# Side-chain replacements in a minibinder against a Mycetocola DUF3168 protein

The target is a DUF3168 domain-containing protein from Mycetocola, and the sequence used may be a single domain of it.

Target sequence: MGRVEFPDSEVMVTDFLKTRVEGDAAAFVPKVIPPRFIQIMRVGGAADNRAVETVSISWTAWGKSKADASAAAQKLRSVFLNDYSAMPLVRGLTEVTGPYFDPDPDTGRARYSGQVSLRVRGKRII

The site is mostly strands and adjoining loops, with hydrophobic, polar and charged side chains. The binder is a helical miniprotein of 64 residues.

Starting design: SELERLIERVKSEPFDENSKYILEELMKIIESGDEKAKQVAHRWHVRAFQKLQRARAKEEEEKQ

Predicted complex (target, then binder):
């Protein structure tokens, strides 16, 4: 095994989501939060060895209402569970915490949160 | 009770780089706690993470 670099998992996941869910997805929450918005947070992780890391990804999905946020969260969950292999470096996904109601403490806006764990293969570098 | 203490620390000010250990302790509960504790710990980990992210952004703005 040669030299390996792991991908930027926040960029990787937000890129994966941009064509699969409604609304914007980013690592940073904008000052004005759109009607539908997903924050992706790399909250931890460690290399299992030089070729594979396990990454903890928390997510939060805002909606226009509680029902809308719940629908957004369930769609996001479905995309993770069914489509994660579309990310070629992702070897596996485990749901750590499924969607739960987590209203925004700053604004009262409806949102749901959850967490997945990704097994990510490093990309070989020359 | 340990979780309750961590939650109170997330609520208190200031929340900055000195508070980063709170994120680490909450993550331990997420990884090893029962299902009830895991969900509560995750909620507060998300809140703490966002609070630290805001504190870092404010500090950067003040340097400008």
């Amino acid at each position: 095994m040669g030299r390996v670099e792991f991908p930027d998992s926040e960029v990787m996941v937000t890129d994966f989501l941009k064509t699969r869910v409604e609304g914007d997805a980013a690592a940073f929450v904008p000052k004005v939060i759109p009607p539908r918005f997903i924050q992706i947070m790399r909250v931890g992780g460690a290399a299992d060895n030089r070729a594979v890391e396990t990454v903890s990804i928390s997510w939060t999905a805002w909606g226009k209402s509680k029902a809308d946020a719940s629908a957004a969260a369930q769609k996001l969950r479905s995309v993770f569970l069914n489509d994660y292999s579309a990310m070629p470096l992702v070897r596996g996904l485990t749901e750590v915490t499924g969607p739960y109601f987590d209203p925004d403490p700053d604004t009262g806006r409806a949102r749901y949160s959850g967490q997945v764990s990704l097994r990510v293969r490093g990309k070989r570098i020359i | 009770s340990e979780l309750e203490r961590l939650i109170e620390r997330v609520k208190s000010e200031p929340f900055d780089e000195n508070s980063k250990y709170i994120l680490e302790e909450l993550m331990k509960i997420i990884e090893s706690g029962d299902e009830k504790a895991k969900q509560v710990a995750h909620r507060w980990h998300v809140r703490a993470f966002q609070k630290l992210q805001r504190a870092r952004a404010k500090e950067e703005e003040e340097k400008q």

All structures and outcomes here are computed rather than measured. Each step makes replacements in the reference, the best design so far, and is compared with it.

## Step 1: K38R and H42N

Both positions lie in the binder's third helix. K38 grazes target V96 and T97, while H42 hydrogen-bonds to target S58, Y100, Q115 and the G114 backbone, and packs against the last three.

The variant comes out behind in the prediction, with no reliable pose, and is dropped. Asparagine may not replace the ring's packing, but the arginine could also be responsible.

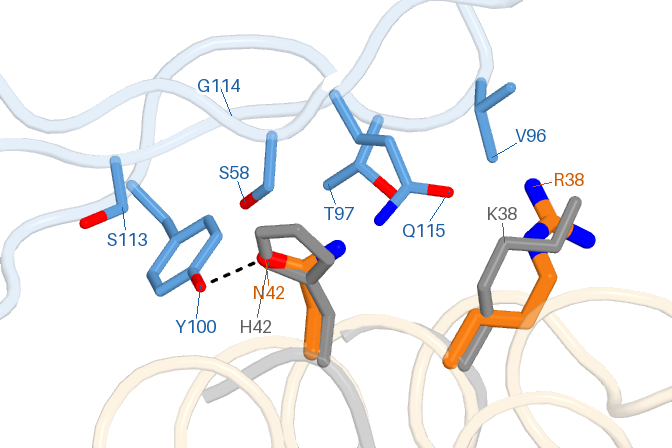
H42N and K38R near target S58, V96, Y100 and Q115, with old side chains gray, new ones orange and target residues blue. Here and below, any dashes link polar atoms that lie close in one sampled model; the text counts only contacts that most of the models share.

## Step 2: R47K

Binder R47, in the third helix, forms a salt bridge with target D102, close to the like charge of target R111.

Computed binding goes down, and the placement becomes uncertain. Lysine keeps the charge, so arginine's reach and broad hydrogen-bonding tip probably matter too. R47 stays.

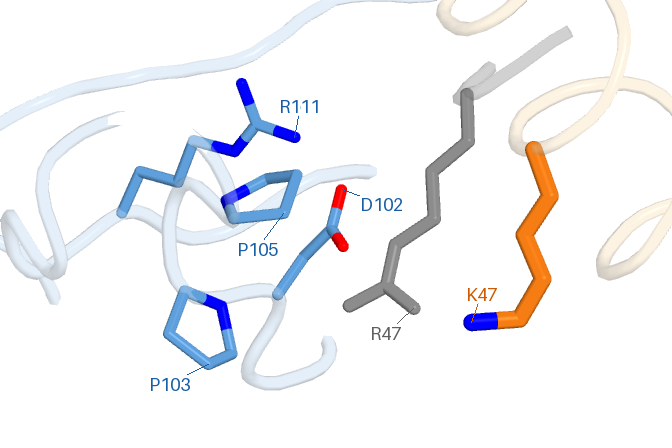
R47K beside target D102, P103, P105 and R111.

## Step 3: I30E

I30, in the binder's second helix, only brushes target V96 and Q115.

The variant is predicted to bind worse and has no dependable pose. A charge may be costly beside the target's valine, or isoleucine may support the binder's own fold. The reference is unchanged.

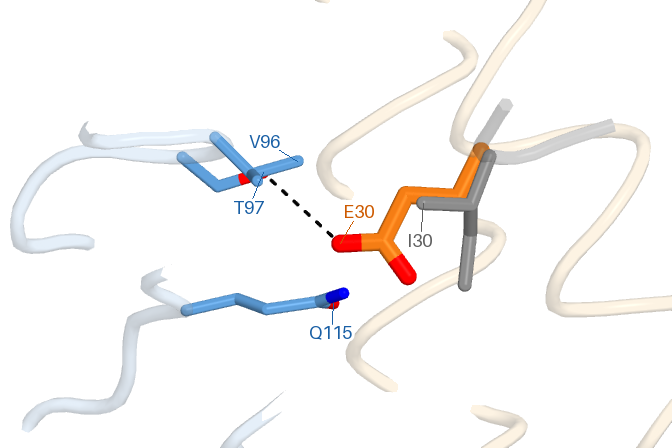
I30E near target V96, T97 and Q115.

## Step 4: M27V and H42L

M27 packs from the binder's second helix onto target V43. Binder H42 holds its hydrogen bonds around target S58, Y100 and Q115.

The pair comes out behind in the prediction, without a trustworthy complex, and is discarded. Valine has less reach and leucine's side chain cannot hydrogen-bond, so either could explain the loss.

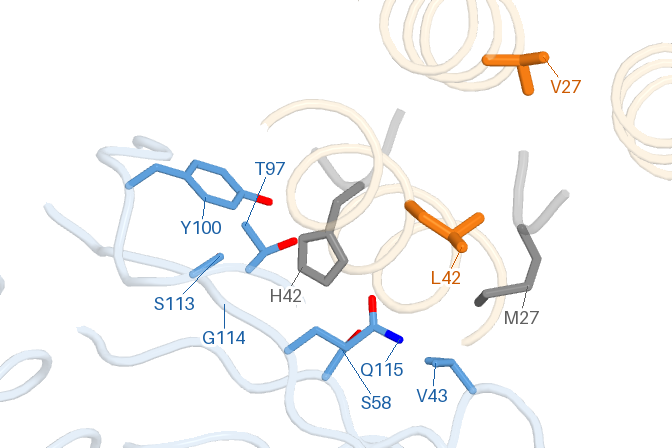
H42L and M27V laid onto the earlier design's pose, with target V43, S58, Y100 and Q115.

## Step 5: Q50F

Binder Q50, in the third helix, hydrogen-bonds to target Q39 and R111.

Computed binding falls, and no clear pose emerges. Phenylalanine is bulkier and lacks the amide, which likely leaves these polar partners unsatisfied. Q50 is retained.

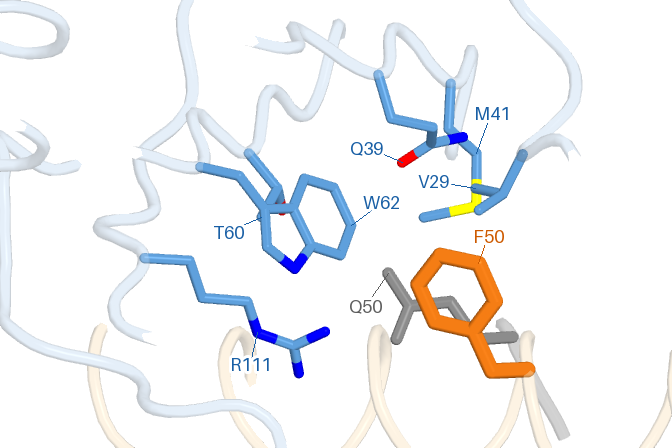
Q50F among target Q39, T60, W62 and R111.

## Step 6: K20E

K20 sits in the binder's second helix and makes no lasting contact with the target.

The variant comes out far ahead in the prediction and becomes the reference. E20 also stays clear of the target, although binder V46 now packs on target M41. The contacts hardly explain so large a gain. The charge reversal may act indirectly, on the binder's helices or its overall electrostatics.

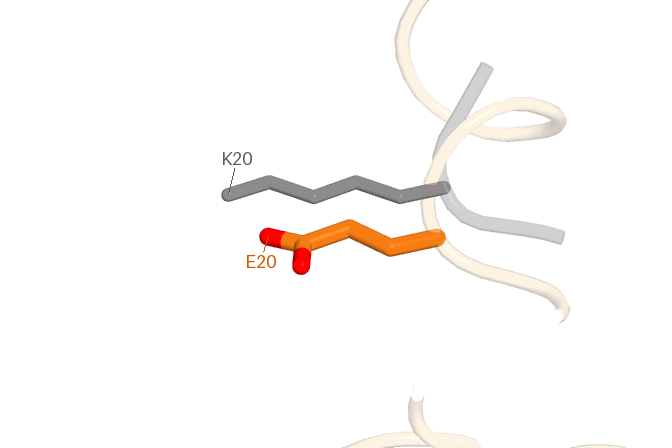
K20E, with no target residue close enough to be drawn.

## Step 7: R47V

In the new reference, binder R47 pairs with target D102, hydrogen-bonds to the P103 backbone and packs on P105, still near R111.

Computed binding drops sharply, leaving the pose unresolved, so the replacement is dropped. Valine offers neither charge nor reach, and with the lysine result this suggests the loop suits arginine specifically.

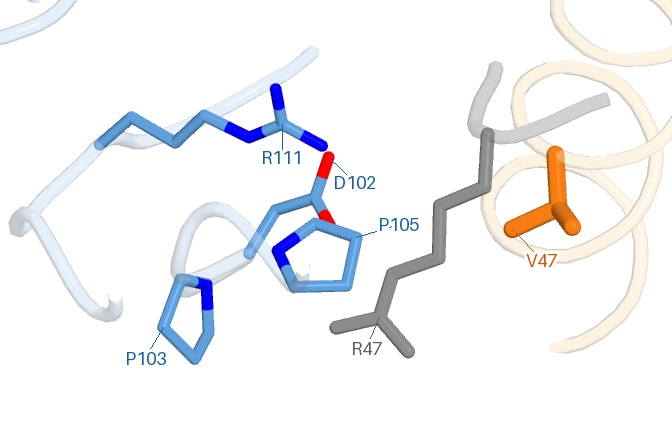
R47V facing target D102, P103, P105 and R111.

## Step 8: Q53D and E61M

Further along the binder's third helix, Q53 hydrogen-bonds to target Q39 and the A27 backbone and packs on F28. Binder E61 lightly touches target K31.

The variant is predicted to bind much worse, cannot be placed reliably and is set aside. Aspartate is shorter and lacks glutamine's hydrogen-bond donor, while methionine removes a charge complementary to target K31. Their effects cannot be separated.

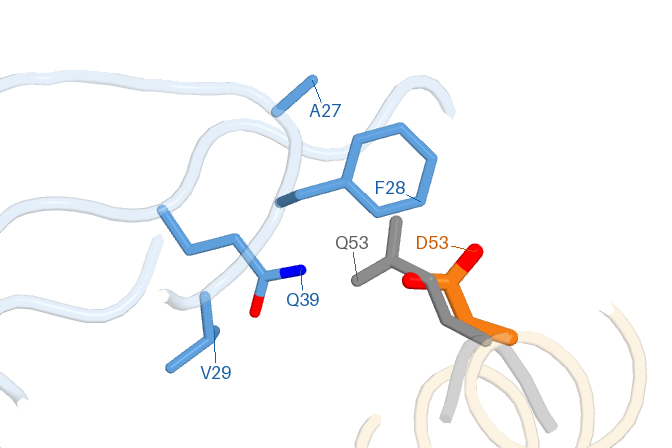
Q53D near target A27, F28, V29 and Q39.

## Step 9: F49V

Binder F49, in the third helix, rests on target M41 and V43.

This change comes out far behind in the prediction, with no settled pose. Valine is hydrophobic but probably too small to cover this patch, and it is less favorable in helices. F49 stays.

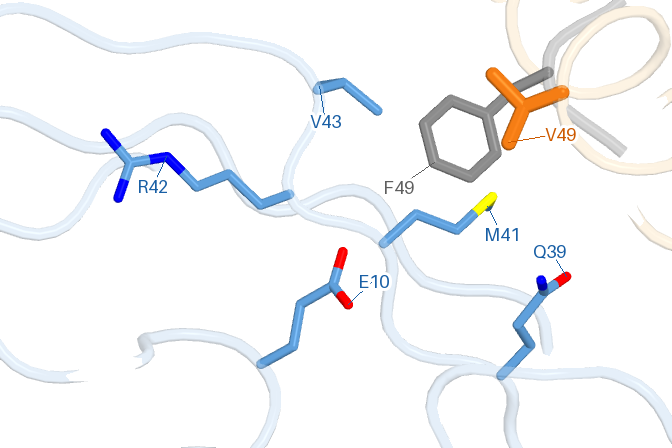
F49V by target E10, M41 and V43.

## Step 10: Q53N

This replacement shortens binder Q53, which contacts target A27, F28 and Q39, while keeping its amide.

Computed binding goes down steeply, and the complex is poorly defined. Length seems to matter: asparagine, like the earlier aspartate, may fall short of these partners. The reference keeps Q53.

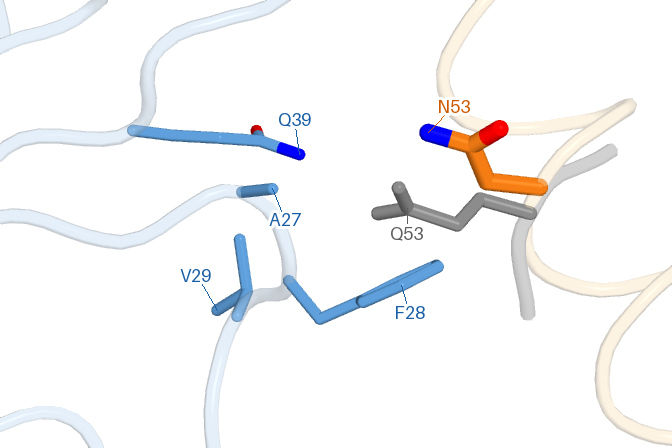
Q53N alongside target A27, F28, V29 and Q39.

## Step 11: F49Y and R54K

Binder F49 lies against target M41 and V43, and R54, on the same helix, forms a salt bridge with target D106.

The pair is predicted to bind better, and both replacements are carried forward. Y49 packs on the same residues and K54 keeps the salt bridge. Preserving the ring and the charge plausibly makes the changes tolerable, but the contacts do not explain the gain, and neither replacement can be credited alone.

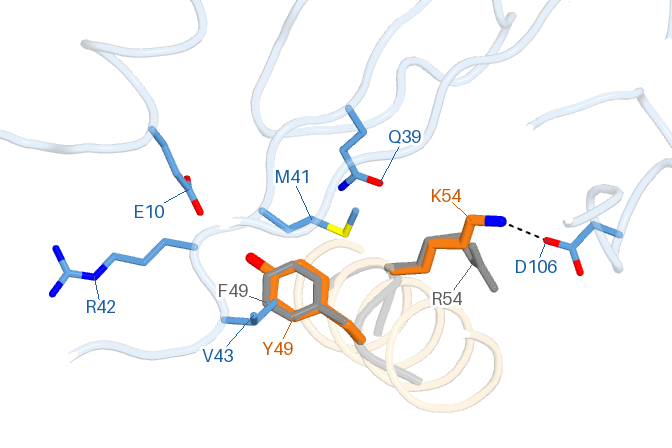
F49Y and R54K with target E10, M41, V43 and D106.

## Step 12: K54F

Binder K54 pairs with the negative charge of target D106.

The variant falls far behind in the prediction, has no credible pose and is not kept. Arginine and lysine both form this salt bridge and phenylalanine cannot, so positive charge is probably what the position needs.

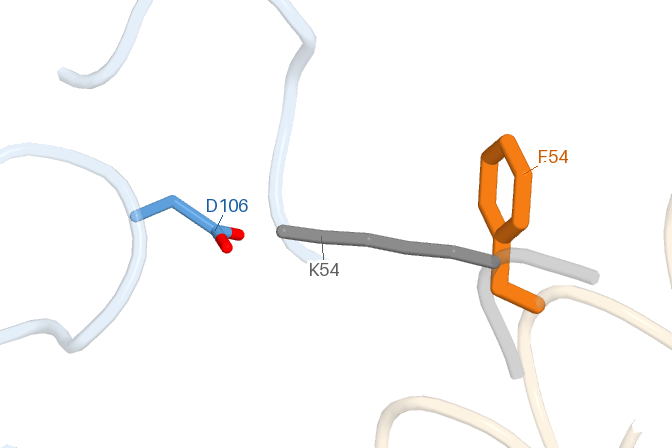
K54F next to target D106.

## Step 13: K38L

Binder K38 has no persistent target contact in the current reference.

Computed binding goes up, and this variant becomes the reference. L38 just touches target V96, while binder H42 gains packing on target T97 and recovers a hydrogen bond to Q115. Leucine may suit the nearby valine better than a charged side chain does, and may help the histidine settle.

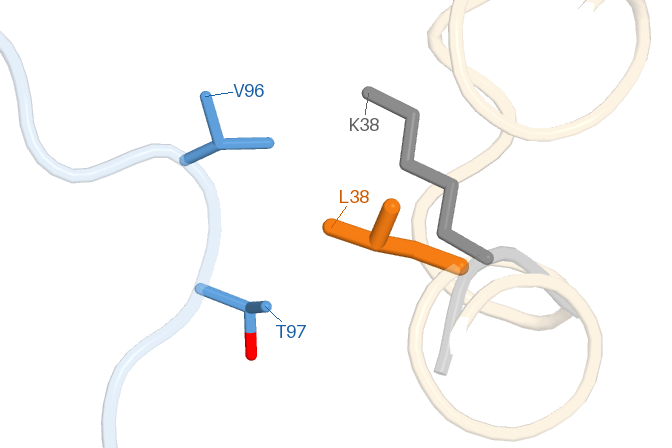
K38L near target V96 and T97.

## Step 14: Q50Y

Binder Q50 now hydrogen-bonds to target T60 as well as Q39 and R111.

The variant is predicted to bind far worse, with an uncertain placement, and Q50 remains. Despite its hydroxyl, tyrosine loses ground as phenylalanine did, suggesting that a rigid ring fits poorly among these polar groups.

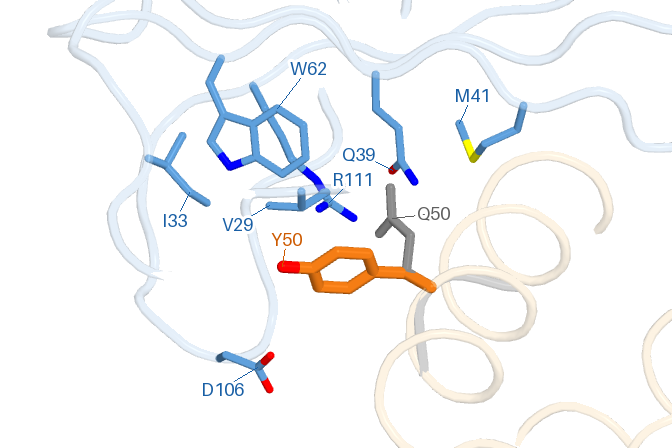
Q50Y laid onto the earlier design's pose, with target Q39, M41, W62 and R111.

## Step 15: M27Y and R47L

Binder M27 packs on target V43, and binder R47 engages target D102, P103 and P105.

Computed binding declines greatly, no convincing pose is found, and both are discarded. Losing the arginine could suffice, given the other replacements there, so the effect of tyrosine at binder position 27 remains unknown.

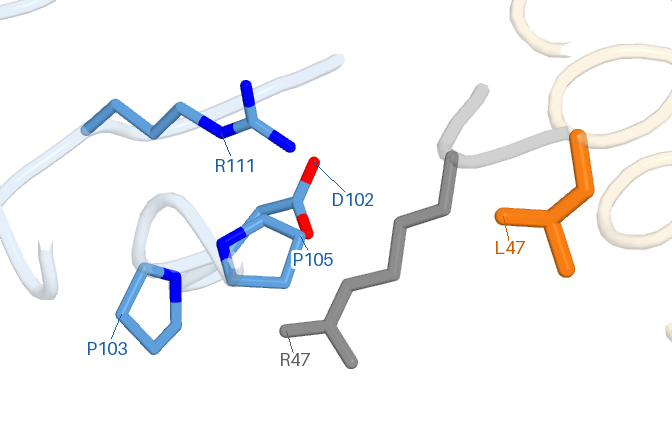
R47L beside target D102, P103, P105 and R111.

## Step 16: Y49V

In this reference, binder Y49 packs on target M41 and V43 and also hydrogen-bonds to target E10.

The variant comes out far behind in the prediction, lacks a reliable pose and is dropped. As with F49V, valine probably leaves the hydrophobic patch poorly covered, and here it also removes the hydroxyl.

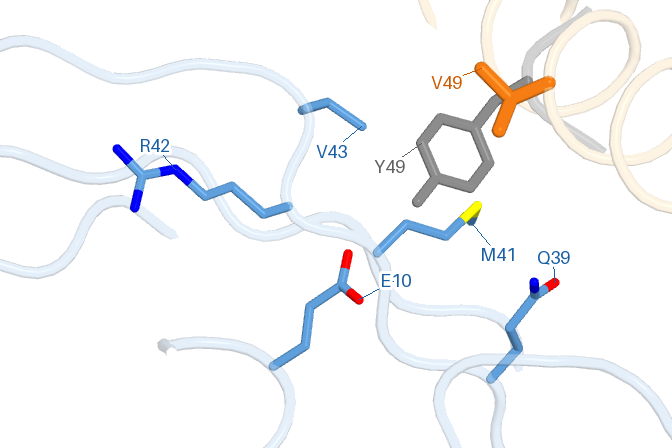
Y49V near target E10, M41 and V43.

## The resulting design

The best design is the one from step 13, carrying K20E, K38L, F49Y and R54K. It is predicted to bind far better than the start, with a confidently modelled interface.

Final design: SELERLIERVKSEPFDENSEYILEELMKIIESGDEKALQVAHRWHVRAYQKLQKARAKEEEEKQ

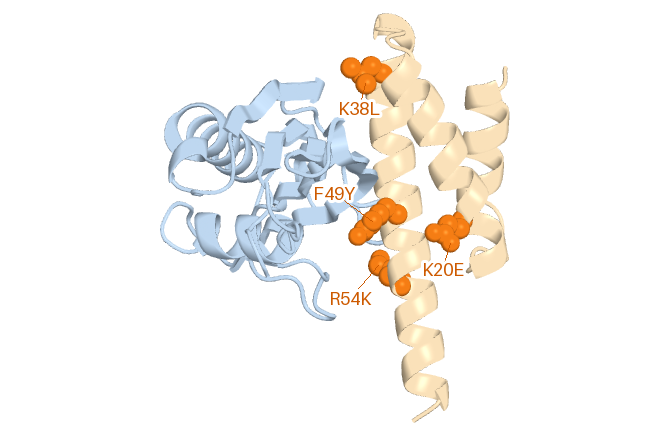
The whole final complex, with the target pale blue, the binder pale orange and side chains that differ from the start as orange spheres.

## What this target wants from a binder

The predictions favor an interface carried mainly by the binder's third helix. They call for an aromatic ring at binder position 49 over target M41 and V43, where tyrosine can also reach E10. They favor arginine at 47 for the target's D102 loop and a positive charge at 54 for target D106. Glutamine suits position 50, facing target Q39, T60 and R111, and position 53, facing target A27, F28 and Q39.

Binder H42 anchors against target S58, Y100 and Q115, and binder M27 covers target V43, though both were changed only in pairs. Binder Q39 and R43 on target Y100, and H45 on target V43, add contacts that were never tested. At the edge, the predictions favor leucine at binder position 38, and away from the interface, glutamate at 20.

They disfavor valine at binder position 49, aromatic rings at 50 or 54, and glutamate at 30. Even the conservative R47K and Q53N lower computed binding, so at those positions reach and shape appear to matter alongside charge and polarity.